Scientist: The target is a Tn3 family transposase from Burkholderiaceae: MEHWQLAYLGMRQIPDELNEFELATFFTFSRKERGLIDARRTDLYRLGVGLHIGFVRMTGRTLDAYKQIPKALWSHLSEQLGVDPPGLGTLRSLYGRRTDTLVDHQMLAYQVLGFRPMTEHQRRYVLRWLKEHLSGRPERGQLLHELKRWPYEHRILIAHDRLLKRLIVQGRPGRRSRADRYAGTRLWRIDAG

The starting antibody Fv, numbered sequentially along each chain, is: VH: EVQLVESGGGLVQPGGSLRLSCAASGFTYSGPGMHWVRQAPGKGLEWVASILNDGSLKYYADSVKGRFTISADTSKNTAYLQMNSLRAEDTAVYYCARPLFGGAFKYWGQGTLVTVSS VL: DIQMTQSPSSLSASVGDRVTITCRASQSISSSLAWYQQKPGKAPKLLIYSASTLQSGVPSRFSGSRSGTDFTLTISSLQPEDFATYYCQQYNSLSFTFGQGTKVEIK

Predicted complex (target, then binder):
């Protein structure tokens, strides 16, 4: 099943080029999102938070790869927010000096969108789901699509590719650790809140 | 499964008005929005209007600016096209469409015919 | 607005023929181009997006390519169900524009 965002889900970097539709869809902010952005103390912080919000909306992941940002995106953000854009080097310098600021901007972005990091319970649920579906016939590519689509639909941040691949390996039929995954309870299910 | 169903087409005199509806099912209204594309008899496709996000972003082709208004009721999963001051050249089948990737339209309704004639 | 110039306007072909349709953008649109097939009385059907990515469920005889601002839809071996009108569409701009169409008819 195709999802209109599937080509974006799980991206690690901002694409080199974004067209007007992508900018409008992912990097144009609601009143609530503008309230959060406008509450930042400086134009650089406002631009930074906006960038992170759009990236989470587009990809379902937090933005770590902030060093390459297309000019069209930076211009779009600056025009929308009514700020003079600083050079992109100033954003790199800010996050390089202030790792806590990078983490804060990442957190503000996914929280305003209602996203949460994957919990250990959700990770175990995903592993059980994989074991059930690997005994069927799904290709690895189909499994990777579901491991991106399902978290996004439930407002769960999509795990790094390395973890997703590890979960797929752990979910393959094997002799180890099968007994310790059964508790006879609802620990494997969560209600999305 | 995604379905789009247009309604509200018909015969109207020049200067008249019509309101088209696009009822959507199989997805939650949000994100890439809803778009209207029209096709005059024997002619090609022409984009008319778009409504994006939570309904806050609206765009119109120059040929319809000031006469047509796009809107949405997200609780009913329905988009609308209010067409005023209709002209003979607005005669067309009107499709609603929803994009897949970027702005490529994967989902289309069946179309509703609007005829503007005296 | 970005003009999409599509050629030819029509062509006649036989089953089994290789068919090529071209579309030229008046300015750079990157790879933000889609191809559609439309049969009489029906809505358009998406064939290709991102210039060359085949939509799910579309036969592999369809392909798309890009060279600068020139885009090509190719049908490697025309089938009876492929007689239709084909449109390109740019989506680099929110003012979406379509080519005028290419009608593929039985020879």

Colleague: Every structure and binding outcome here is a prediction from modeled complexes, not a measurement.

Scientist: The first mutant has heavy-chain (HC) edits Gly102Asp and Tyr107Phe, in CDR-H3. The glycine grazes target Tyr8 and Phe21, and the tyrosine grazes Glu2. How does the thermodynamic favorability of binding change?

Colleague: It is predicted to go down. No reliable pose emerges, so contacts cannot explain why.

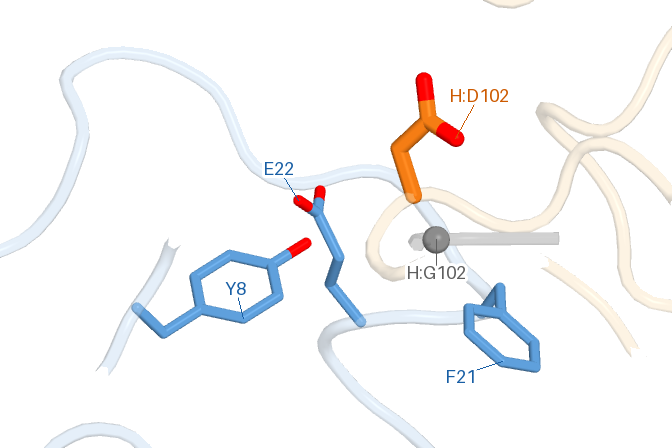
HC Gly102Asp near target Tyr8, Phe21 and Glu22, with the old side chain gray, the new orange and target residues blue. Each close-up shows one of several predicted models, with close polar atoms joined by dashes; only those that persist from model to model count as bonds in the text.

Scientist: Next come HC Ser56Arg in CDR-H2 and light-chain (LC) Leu94Phe in CDR-L3. The serine has no lasting contact; the leucine packs against target Glu20 and Phe21, and its backbone hydrogen-bonds to Glu20. Is affinity likely to rise or fall?

Colleague: A large gain is predicted, making this the running best. HC Arg56 hydrogen-bonds to the backbone of target Thr28 and Phe29 and touches target Ser30. LC Phe94 keeps the leucine's contacts, while HC Leu52 and LC Phe96 join in around Phe21. Longer reach and fuller burial of that ring could both contribute.

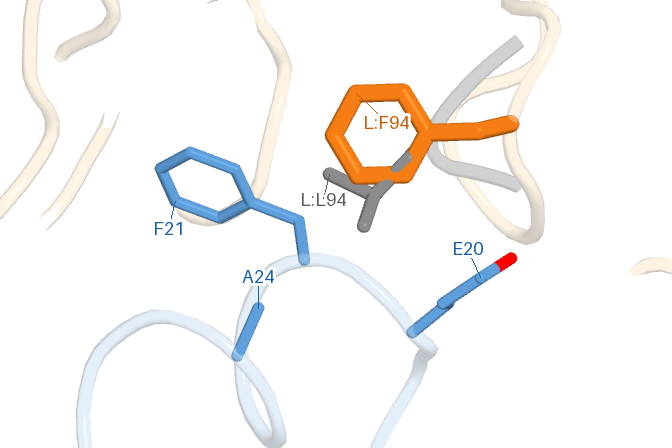
LC Leu94Phe with target Glu20, Phe21 and Ala24.

Scientist: On that design, take HC Tyr107Arg and LC Phe94Val. The tyrosine rests against target Glu2, the phenylalanine against Glu20 and Phe21. Upgrade or downgrade?

Colleague: A large predicted downgrade. The arginine finds no stable partner, and valine, probably too short, keeps Glu20 but loses Phe21.

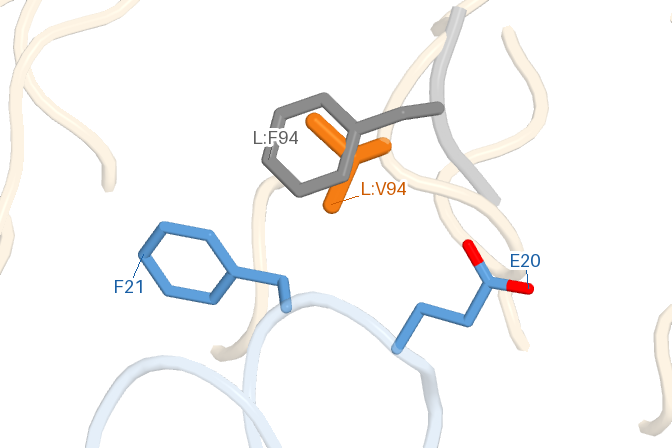
LC Phe94Val with target Glu20 and Phe21.

Scientist: What happens to favorability with LC Phe94Met plus HC Pro32Val, replacing a CDR-H1 proline that lies against target Trp4?

Colleague: It goes down in the model. Valine still meets Trp4. Methionine retains Phe21 but gives up both the packing and the hydrogen bond with Glu20, which may be the cost.

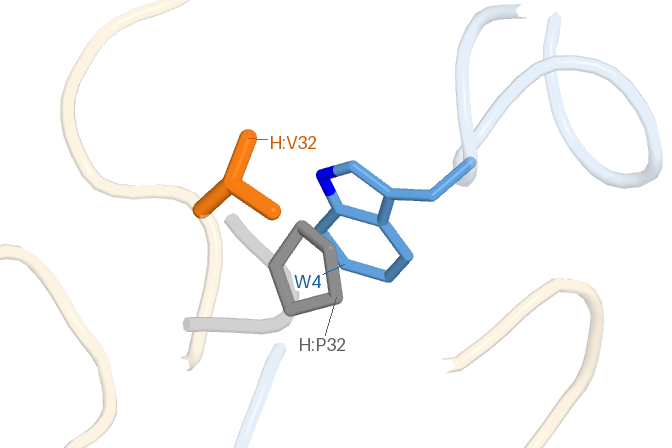
HC Pro32Val with target Trp4, the old binder overlaid on the new pose.

Scientist: Consider HC Gly26Leu and LC Tyr91Trp. The CDR-H1 glycine brushes target Met1 and Glu2; the CDR-L3 tyrosine's backbone hydrogen-bonds to Asn19. Gain or loss?

Colleague: A large loss of affinity is expected. Leucine makes no lasting contact. Tryptophan keeps the bond and leans on Asn19, but HC Pro99 loses target Phe21, so the larger ring may disturb neighboring packing.

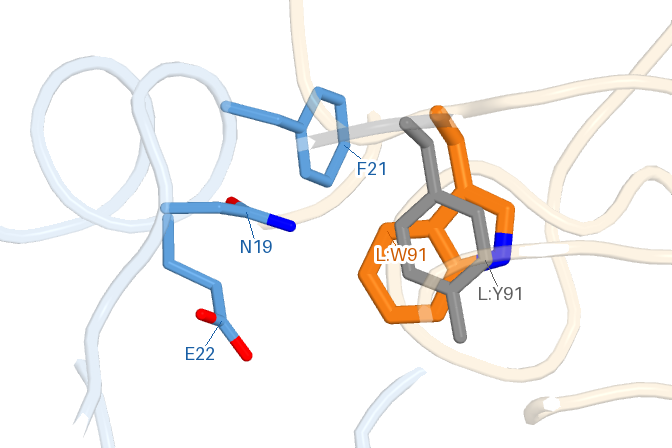
LC Tyr91Trp with target Asn19, Phe21 and Glu22.

Scientist: In CDR-H3, HC Pro99 touches target Phe21, and the backbone of HC Gly102 hydrogen-bonds to Tyr8. Is Pro99Ile with Gly102Pro an upgrade or a downgrade?

Colleague: Neither; the prediction is a sideways move, and the running best stands. Both new residues contact Trp4 and Phe21, and the proline also meets Glu22 and makes a backbone hydrogen bond to Asn19. The Tyr8 bond goes, and HC Phe101 loses target Ala7, so gains and losses may cancel.

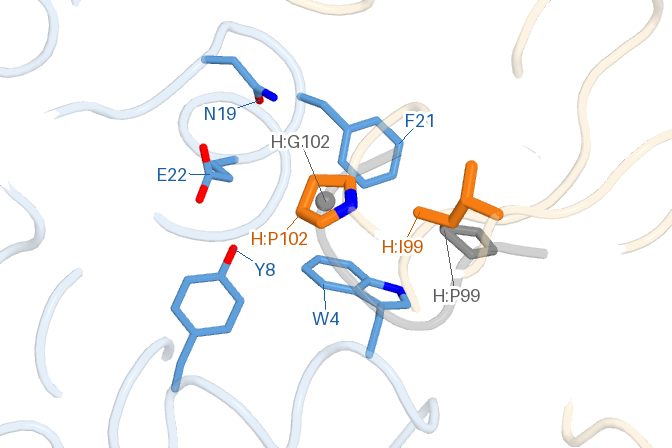
HC Gly102Pro and Pro99Ile with target Trp4, Tyr8, Asn19, Phe21 and Glu22.

Scientist: Now LC Ser32Trp and LC Asn92Lys. The CDR-L1 serine hydrogen-bonds to target Asn19, and the CDR-L3 asparagine pairs backbone to backbone with Glu20. How does favorability respond?

Colleague: It is predicted to go up, and this becomes the running best. Tryptophan trades the hydrogen bond for packing across Glu17, Leu18 and Asn19. Lysine keeps the backbone pairing, and its charge may suit this acidic loop, though no salt bridge appears. HC Gly102 gains a backbone bond to Asn19 and LC Ser93 touches Glu20, while LC Phe96 leaves Phe21. Neither edit can take sole credit.

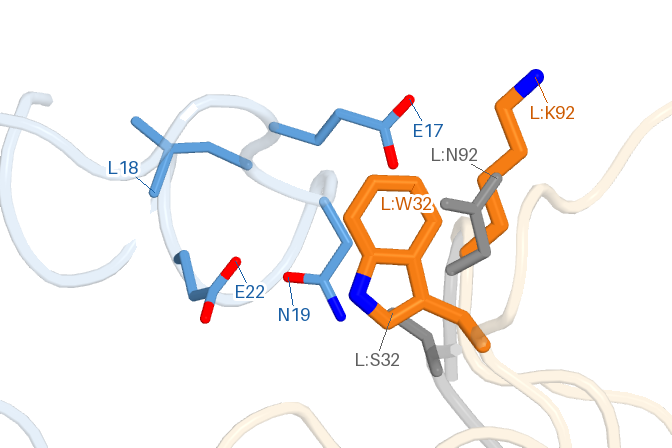
LC Ser32Trp and Asn92Lys with target Glu17, Leu18, Asn19 and Glu22.

Scientist: From there, HC Pro32Leu and LC Phe94Leu replace the proline on target Trp4 and the ring on Glu20 and Phe21. Is affinity gained or lost?

Colleague: Likely lost, by the prediction. HC Leu32 reaches both Trp4 and Phe21. LC Leu94 keeps Phe21 and the backbone bond but stops packing against Glu20. That gap, or losing proline's rigidity, might outweigh the added contacts.

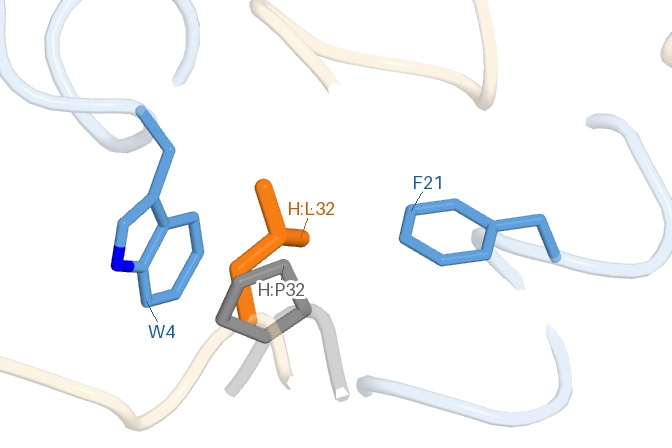
HC Pro32Leu with target Trp4 and Phe21.

Scientist: How about HC Gly102Asp with LC Ser95Arg? The glycine's backbone bonds to target Asn19, and the CDR-L3 serine has no regular partner.

Colleague: A predicted downgrade. Aspartate keeps the bond, arginine stays unengaged, and LC Ser93 switches from packing to hydrogen-bonding with target Glu20. The contacts offer no clear cause.

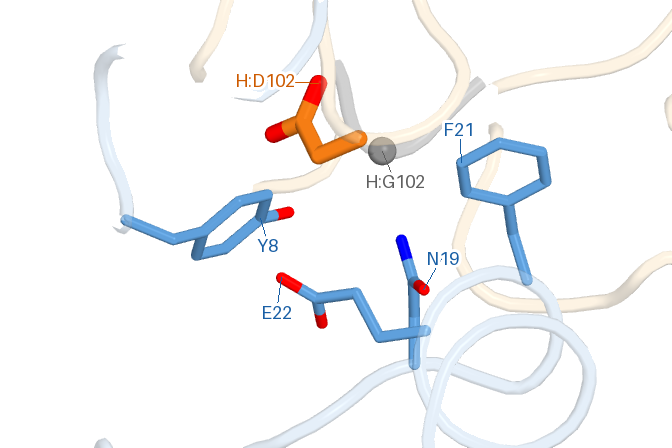
HC Gly102Asp with target Tyr8, Asn19, Phe21 and Glu22.

Scientist: Pair HC Gly102Asp, at that Asn19 contact, with LC Phe94Leu, on Glu20 and Phe21. Is favorability affected?

Colleague: It is essentially unchanged in the model, so the running best stays. Leucine preserves all of the phenylalanine's contacts this time. Aspartate keeps its bond and presses against the like-charged Glu22; new contacts with target Glu2, Trp4 and Thr25 elsewhere may offset any repulsion. Both edits can apparently be tolerated.

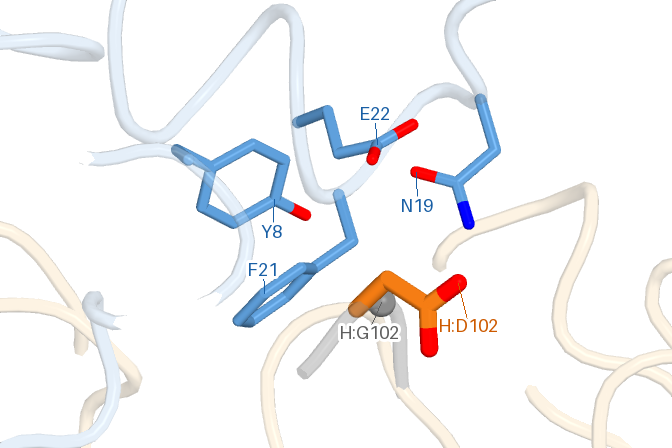
HC Gly102Asp, accompanying LC Phe94Leu, with target Tyr8, Asn19, Phe21 and Glu22.

Scientist: Take HC Gly26Phe and LC Tyr91Arg. The glycine is now clear of the target, and the tyrosine's backbone bonds to Asn19. Does affinity rise or fall?

Colleague: It is expected to fall. The phenylalanine engages nothing, arginine merely keeps the bond, and LC Trp32 shifts from target Glu17 to Glu22. Tyrosine may help position its neighbors, but both its replacements come with an HC Gly26 edit, so the cause is uncertain.

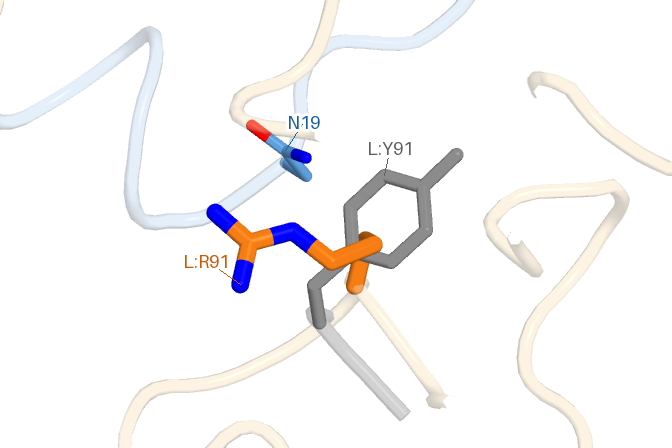
LC Tyr91Arg with target Asn19.

Scientist: HC Phe101, in CDR-H3, sits against target Ala7 and Tyr8, and LC Phe94 against Glu20 and Phe21. Are HC Phe101Leu and LC Phe94Gln an upgrade or a downgrade?

Colleague: A large downgrade is predicted. Leucine keeps both contacts and adds Trp4, but glutamine loses Phe21, the pose shifts, and HC Leu57 leaves target Ala24. A polar amide is probably poor cover for an aromatic ring.

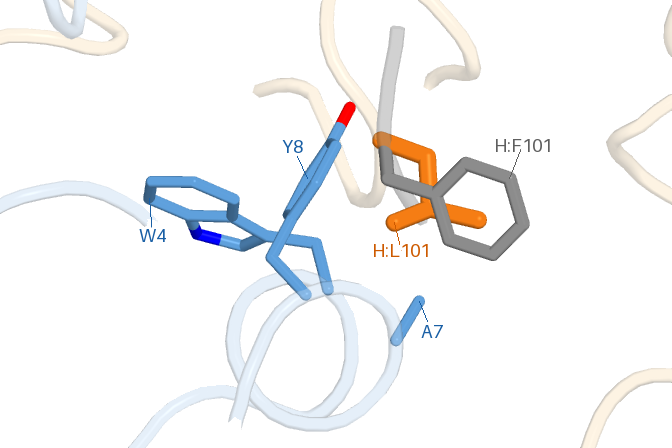
HC Phe101Leu with target Trp4, Ala7 and Tyr8.

Scientist: What do HC Leu57Phe and LC Trp32Phe do to favorability? The CDR-H2 leucine touches target Ala24 and Thr28, and the tryptophan spans Glu17 to Asn19.

Colleague: The model has it going down. HC Phe57 keeps only Thr28, and HC Arg56 loses target Ser30, suggesting a poorer fit for that loop. LC Phe32 touches the same three residues, though its smaller ring may bury less surface.

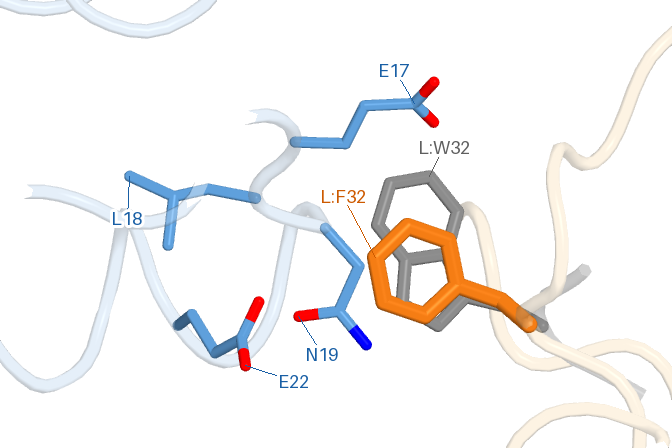
LC Trp32Phe with target Glu17, Leu18, Asn19 and Glu22.

Scientist: Then HC Pro32Leu with LC Lys92Tyr, replacing the proline on target Trp4 and the lysine paired with Glu20's backbone. Gain or loss?

Colleague: A large predicted loss of affinity. Leucine abandons Trp4 for Phe21, while tyrosine keeps the backbone pairing but removes a positive charge near acidic residues. Either could matter.

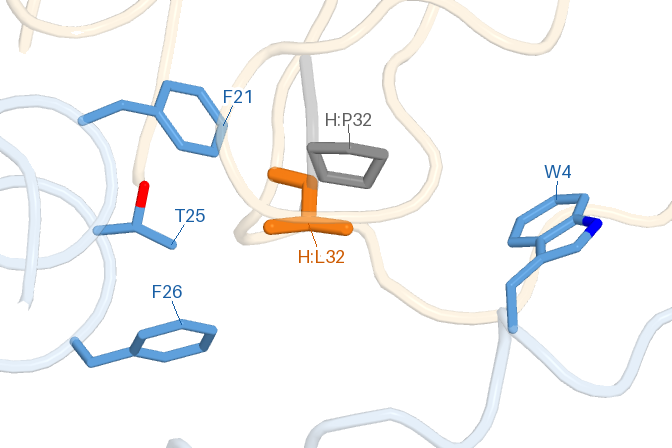
HC Pro32Leu with target Trp4, Phe21, Thr25 and Phe26.

Scientist: Which design is best overall?

Colleague: The one carrying HC Ser56Arg and LC Ser32Trp, Asn92Lys and Leu94Phe. It is predicted to bind far better than the start, with moderate confidence in its interface: VH: EVQLVESGGGLVQPGGSLRLSCAASGFTYSGPGMHWVRQAPGKGLEWVASILNDGRLKYYADSVKGRFTISADTSKNTAYLQMNSLRAEDTAVYYCARPLFGGAFKYWGQGTLVTVSS VL: DIQMTQSPSSLSASVGDRVTITCRASQSISSWLAWYQQKPGKAPKLLIYSASTLQSGVPSRFSGSRSGTDFTLTISSLQPEDFATYYCQQYKSFSFTFGQGTKVEIK

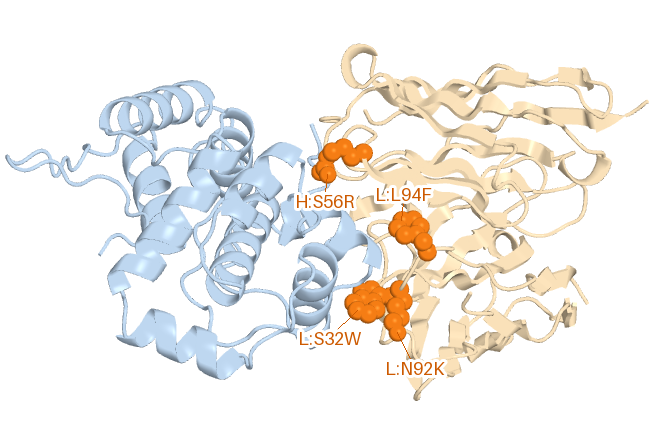
The final complex, target pale blue and binder pale orange, with side chains that differ from the start as orange spheres.

Scientist: So what does this target want from a binder?

Colleague: The predictions favor hydrophobic cover around target Phe21, supplied by HC His35, Leu52 and Pro99 and LC Phe94. LC position 94 does best with a sizable nonpolar side chain packing against both Glu20 and Phe21: phenylalanine, or sometimes leucine.

Along target Glu17 to Glu20, they favor a broad ring at LC 32, lysine at LC 92, and backbone hydrogen bonds from LC 91, 92 and 94 and HC 102. Target Ala24 to Ser30 suits a long arginine at HC 56 beside leucine at HC 57. Toward the target's N-terminus, they favor keeping HC Pro32 on Trp4, Phe101 on Ala7 and Tyr8, and Tyr107 at Glu2.

They argue against short or polar side chains at LC 94, replacing HC Pro32 or LC Tyr91, and adding bulk at HC 26, where it finds no partner. Because every edit comes paired, these preferences remain inferences.